User: The target is a transposase family protein from Streptomyces.

Target sequence: MEEVVLRLKELLFPSIANMAVLSVDVSIAVVRVDAKCTTAGAACPERGAWSARVHSSYLRFPADVPTAGRRVVLELRVRRFRCGTTLCRRRTFVEQISGLIRRHGQRTERLRSTLAALGLALAGRAGARLATVLGVSVSRSTVLRLVNALPEPK

Starting minibinder: MTFDELRRRLESLKNPELRRRLLDELDDERAQLEEDLRNNPGFSPERIRAIQEENAGSAAADYAEEIEADQQ

Backbone model:
Amino acid sequence: MEEVVLRLKELLFPSIANMAVLSVDVSIAVVRVDAKCTTAGAACPERGAWSARVHSSYLRFPADVPTAGRRVVLELRVRRFRCGTTLCRRRTFVEQISGLIRRHGQRTERLRSTLAALGLALAGRAGARLATVLGVSVSRSTVLRLVNALPEPK
Amino acid sequence: MTFDELRRRLESLKNPELRRRLLDELDDERAQLEEDLRNNPGFSPERIRAIQEENAGSAAADYAEEIEADQQ
């Protein structure tokens, strides 16, 4: 059983270190992937100070790239750590799973990149229509915003 | 426990710095969850309530020591 879960993580998120898939739940319309970060702690973004002191945790539900015609949603447990330095204004910070999701992001980085590529190739209206056919509900304006956030081409 | 119940409890904290900090944290977590659920439909109303209660309960448990110290 542990081997199957390890293979699912490698299948679904091969490029993301420090992540574990706990389970996958498949329904008619959606695939839900339970995931968490595997590090013992995190570094504070203000000062780089390491902390293993969990202050709180909560669930996030970002969207990911559709699979076999089904929407994919991550059920992601995110930890907030206490910063060990009094110089940190907020005294807590949220962990980041590198490459998976931006702070406050509604979509995984790979879905975000996919939508931006559709918008770049097809413009906003057609890009949004194709995304919908593939299983991602997104507006023309969101697609255009994601294209505009891309770095300028070399 | 619900987010509303926890929020009311935090509003009664005596220390104004602690009160503001914990309310900010709770409001951030609540807003992020609501945005996630709005953008990823398909959860039943029962499931949504369960998720909201889990997040509120986790926050309440994690804040419990600070709340107890403030009430002394």

Reply: All structures and binding effects here are computed predictions, not experimental measurements.

User: The first trial puts aspartate in place of Glu65, in the binder's helix 3. What happens?

Reply: Predicted binding is about unchanged, so the starting design stays the running best. Glu65 has no steady partner, whereas Asp65 forms a salt bridge with target Arg91. Contacts with target Gln106 and Arg32 disappear elsewhere, perhaps offsetting it.

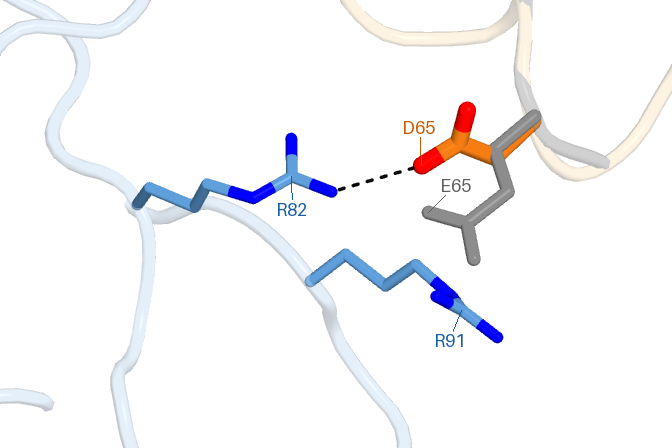
Aspartate in place of Glu65 near target Arg82 and Arg91, with the old binder overlaid on the new pose, the old side chain gray, the new orange and target residues blue. Only one of the repeated predictions is pictured each time, with dashes for its possible hydrogen bonds; the description keeps to bonds found in a majority of the models.

User: What about valine in place of Glu29, in helix 2?

Reply: Binding is expected to stay about level, and the swap is not kept. Valine gives up glutamate's contacts with target Ser56, Tyr58 and Arg80. The binder shifts and its Ser58 hydrogen-bonds to target Ser56 and Arg80, which may compensate.

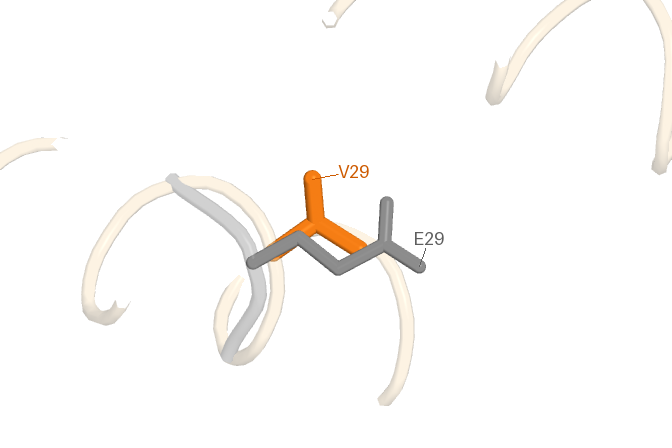
Valine in place of Glu29, with the old binder overlaid on the new pose.

User: And isoleucine in place of Asn55, in helix 3?

Reply: That is a large predicted loss. Asn55 lies against target Tyr58 and Leu59 and hydrogen-bonds to the Leu59 backbone. Isoleucine's side chain cannot make that bond, which may be why the variant has no reliable placement.

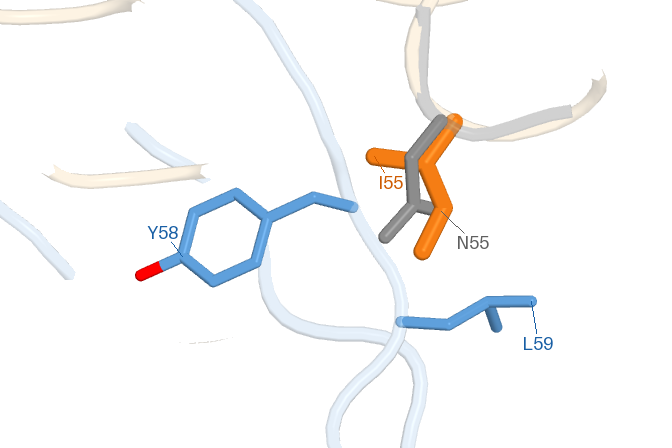
Isoleucine in place of Asn55, overlaid on the earlier pose beside target Tyr58 and Leu59.

User: Next door, what does alanine in place of Glu54 do?

Reply: It is predicted to diminish binding. Glu54 rests on target Leu59 and pairs with target Arg77. Alanine lacks the charge and probably the reach for this, though the variant's pose is uncertain.

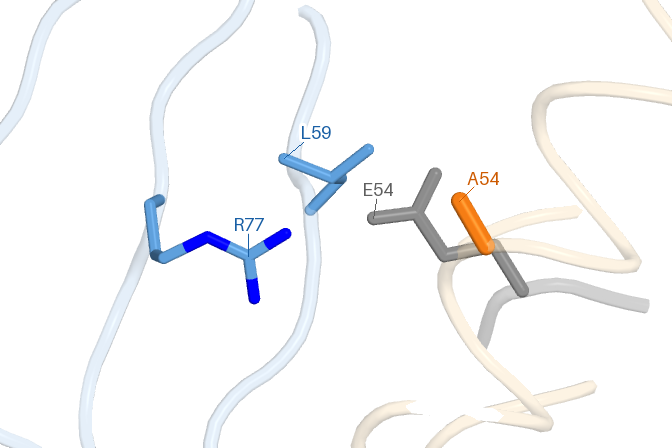
Alanine in place of Glu54, with target Leu59 and Arg77.

User: How does arginine in place of Gln32, in helix 2, fare?

Reply: It is predicted to boost binding greatly, and this design becomes the running best. Like glutamine, arginine touches and hydrogen-bonds to target His104, although it brings a positive charge near target Arg60. The pose shifts: binder Leu37 meets target Phe61, and binder Glu25 leaves its old partners for a salt bridge with target Arg90. The gain may come from this repositioning.

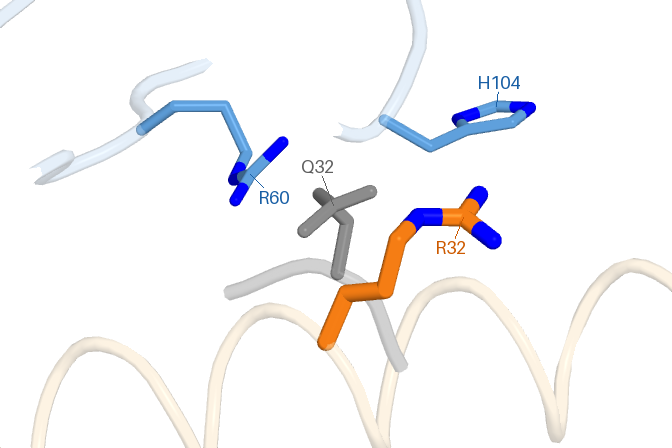
Arginine in place of Gln32, with target Arg60 and His104.

User: Building on that, what about tyrosine in place of Phe43, in the loop between helices 2 and 3, with isoleucine in place of Glu54?

Reply: The pair is expected to hurt. Tyrosine keeps the ring's packing on target Arg32 and Phe61 and adds a hydrogen bond to target Glu75. Isoleucine loses the bridge to target Arg77 and only grazes Leu59. That is a plausible cause, but neither swap is isolated.

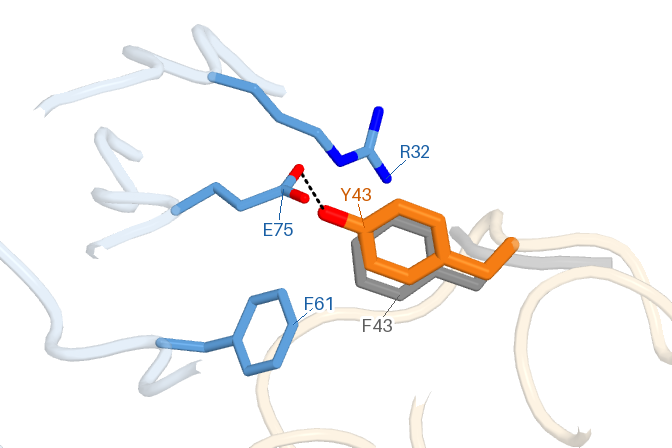
Tyrosine in place of Phe43, with target Arg32, Phe61 and Glu75.

User: And aspartate in place of Glu29?

Reply: This variant is predicted to bind worse. Both acids form a salt bridge with target Arg80, so the contacts do not explain the difference.

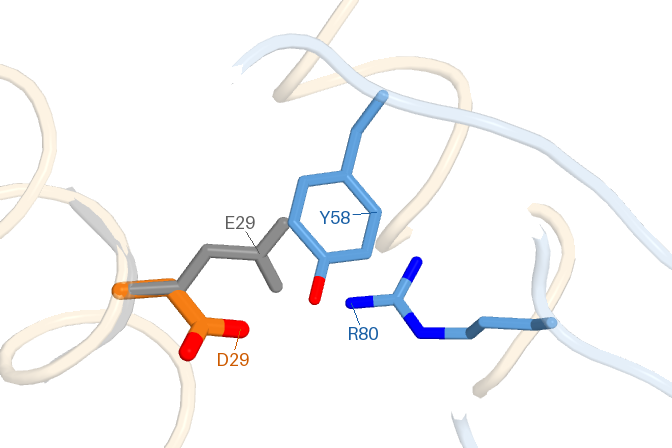
Aspartate in place of Glu29, with target Tyr58 and Arg80.

User: What comes of phenylalanine in place of Asn40, in the loop, plus alanine in place of Arg47, in helix 3?

Reply: A large predicted loss follows. Phenylalanine lies against target Ala63 and Val73 but gives up asparagine's hydrogen bond to target Arg32, while alanine removes the salt bridge to target Glu75. Either missing polar contact could matter.

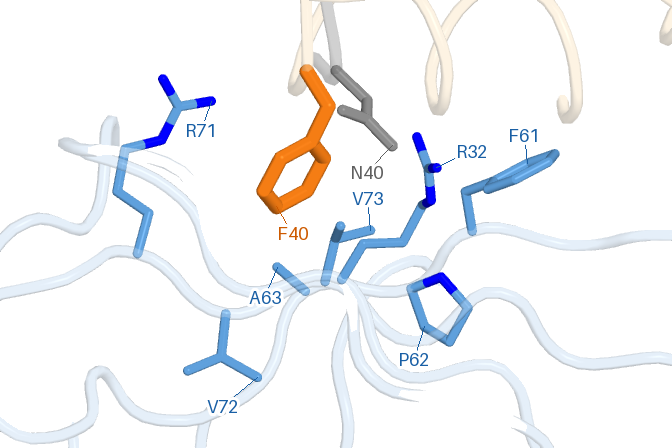
Phenylalanine in place of Asn40, with target residues including Arg32, Phe61, Ala63 and Val73.

User: How about isoleucine in place of Glu25, in helix 2, and asparagine in place of Glu54?

Reply: Together they are predicted to diminish binding sharply. The salt bridges to target Arg90 and Arg77 both go, and neither replacement makes firm contact. Removing two acids probably suits this arginine-rich surface poorly.

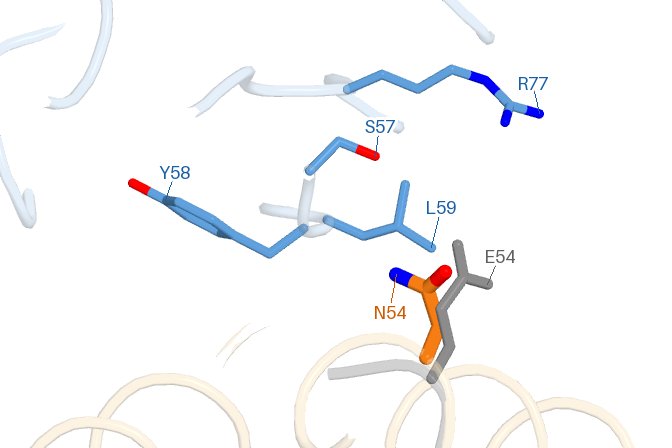
Asparagine in place of Glu54, with target Ser57, Tyr58, Leu59 and Arg77.

User: What does glycine in place of Leu37, in helix 2, do?

Reply: It is expected to hurt badly. Leucine sits against target Phe61, which glycine hardly reaches, and the pose shifts. Lost hydrophobic packing is a likely cause, and glycine may also loosen the helix.

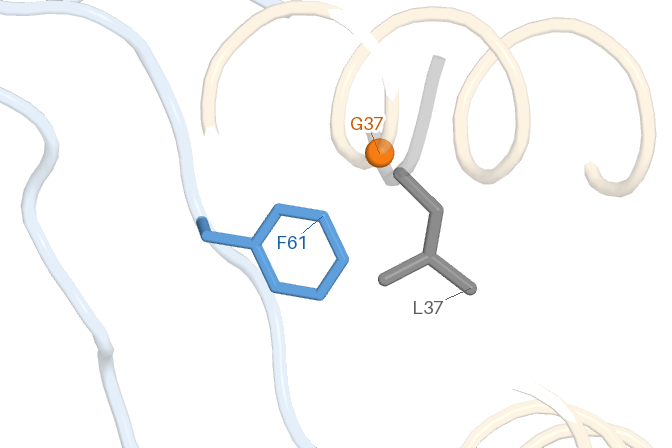
Glycine in place of Leu37, with target Phe61.

User: And phenylalanine in place of its neighbor Asp36?

Reply: The result is a predicted loss. Asp36 pairs with target Arg60 and hydrogen-bonds to the backbone of target Phe61. The new ring touches Phe61 and Val73 but can make neither polar bond, and the shifted binder loses its bridges to target Arg80 and Arg90. Added packing apparently cannot make up for this.

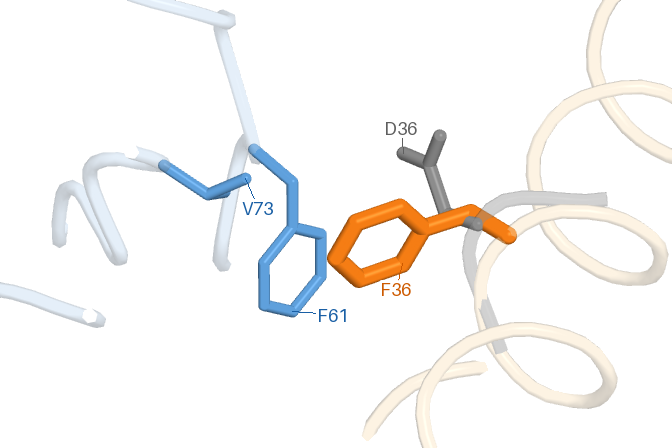
Phenylalanine in place of Asp36 near target Phe61 and Val73, with the old binder overlaid on the new pose.

User: What about aspartate in place of Glu54?

Reply: The design is predicted to bind far worse. Aspartate keeps the bridge to target Arg77 but, being one carbon shorter, loses the packing on target Leu59. This suggests that charge alone is not enough here.

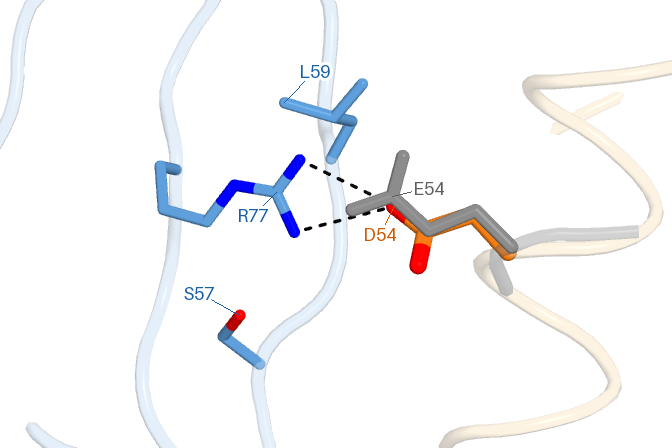
Aspartate in place of Glu54, with target Ser57, Leu59 and Arg77.

User: How do glutamate in place of Arg21, in helix 2, and methionine in place of Phe43 fare?

Reply: They are expected to hurt. Glutamate removes a positive charge near target Arg90 but makes little contact itself. Methionine holds on to target Phe61 while losing the ring's packing on target Arg32, which may outweigh any relief of repulsion.

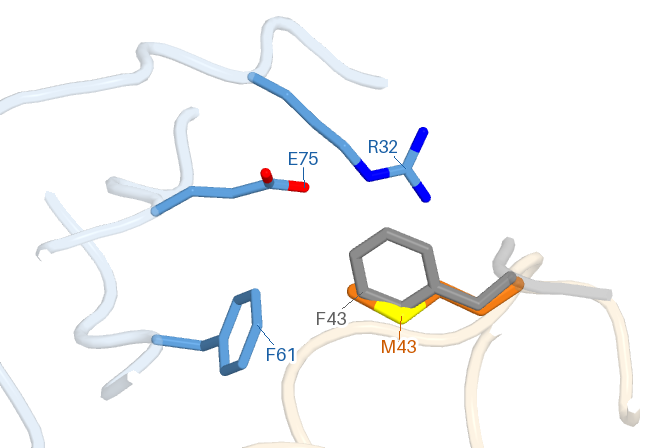
Methionine in place of Phe43, with target Arg32, Phe61 and Glu75.

User: And arginine in place of Glu25, together with aspartate in place of Glu54?

Reply: The predicted loss is large. Position 25 trades its bridge to target Arg90 for a like-charge encounter, and Asp54 again misses target Leu59. Asp54 alone already gives a large predicted loss, so the arginine's share is unclear.

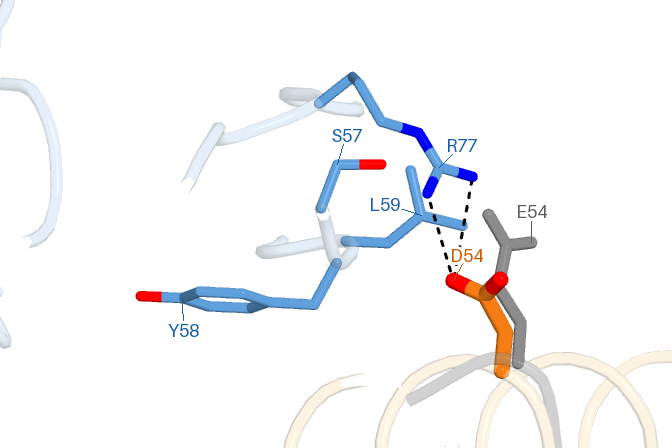
Aspartate in place of Glu54, with target Ser57, Tyr58, Leu59 and Arg77.

User: What about phenylalanine in place of Glu29 and arginine in place of Asn39, both in helix 2?

Reply: This is a predicted gain, and both swaps join the running best. Phe29 exchanges the bridge to target Arg80 for packing on target Tyr58, a natural partner for an aromatic ring. Position 39 loses its backbone hydrogen bond to target Arg71 and now lies against target Gln106, despite the like charge of target Arg107 nearby. Binder Asn40 also regains a hydrogen bond to the target's Phe61 backbone. Neither swap can be credited alone.

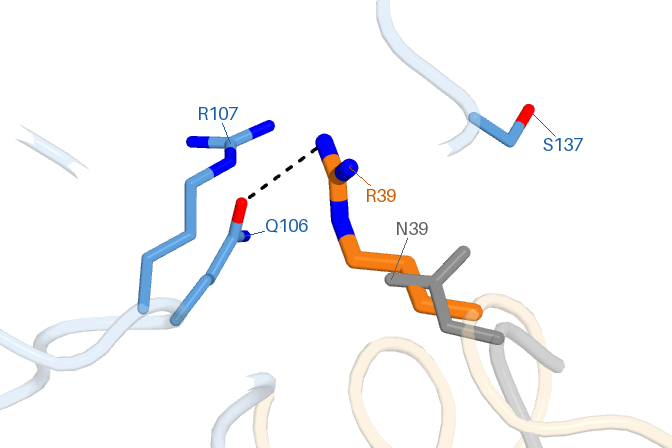
Arginine in place of Asn39, with target Gln106, Arg107 and Ser137.

User: From there, what happens with aspartate in place of Glu35, in helix 2, and glutamine in place of Ser58, in helix 3?

Reply: They are predicted to diminish binding greatly, and no dependable pose emerges. Glu35 only brushes target Gln106, whereas Ser58 nestles against target Tyr58 and hydrogen-bonds to target Ser56, Arg80 and the Ser57 backbone. Glutamine may be too bulky there, although the aspartate could contribute too.

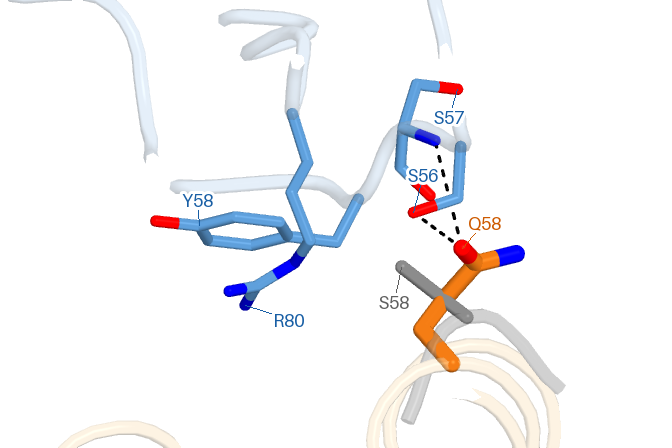
Glutamine in place of Ser58, with target Ser56, Ser57, Tyr58 and Arg80.

User: And methionine in place of Arg47, with glutamine in place of Glu65?

Reply: That variant is predicted to bind far worse and cannot be placed with confidence. In the running best, Arg47 pairs with target Glu75 and Glu65 with target Arg82. Neutral side chains cannot form these salt bridges, which probably accounts for the loss.

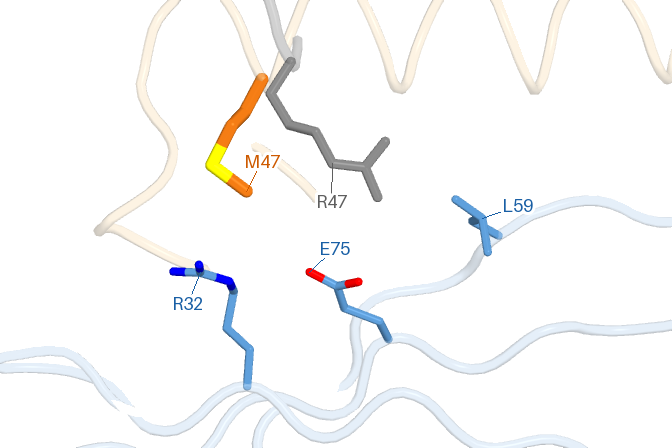
Methionine in place of Arg47, with target Arg32, Leu59 and Glu75.

User: Which design comes out best overall?

Reply: It carries phenylalanine in place of Glu29, arginine in place of Gln32 and arginine in place of Asn39. It is predicted to bind far better than the start, with a confidently modelled interface.

Final sequence: MTFDELRRRLESLKNPELRRRLLDELDDFRARLEEDLRRNPGFSPERIRAIQEENAGSAAADYAEEIEADQQ

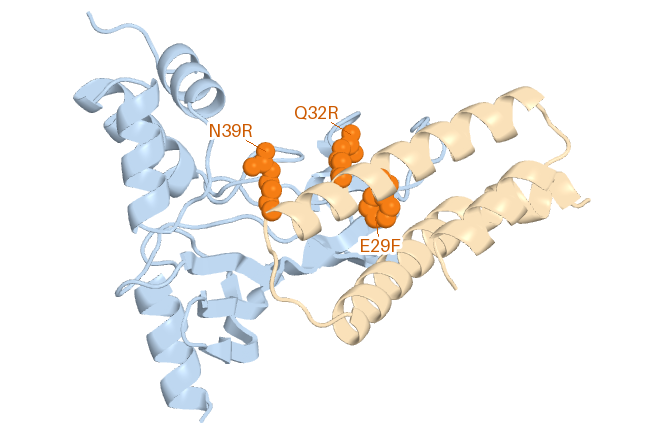
The final complex, with the target pale blue, the binder pale orange and the changed side chains as orange spheres.

User: What does this target want from a binder?

Reply: The predictions favor hydrophobic cover for target Phe61 and Leu59, supplied by binder Leu33, Leu37, Phe43 and Ile51. Around it, short polar side chains at binder Asp36, Asn40, Asn55 and Ser58 hydrogen-bond to the target's backbone. Arginine is favored at binder position 32, beside target His104, and Phe29 with Arg39 is favored as a pair.

They also favor matched charges: binder Asp36, Glu54, Asp62 and Glu65 face target arginines, and binder Arg47 faces target Glu75. Position 54 appears to need glutamate's length as well as its charge.

The predictions argue against shortening or neutralizing Glu54, removing Leu37's side chain, putting aspartate at 29, or placing hydrophobic residues at 36 or 55. Paired swaps suggest, less certainly, avoiding bulk at 40 and 58 and a neutral residue at 47.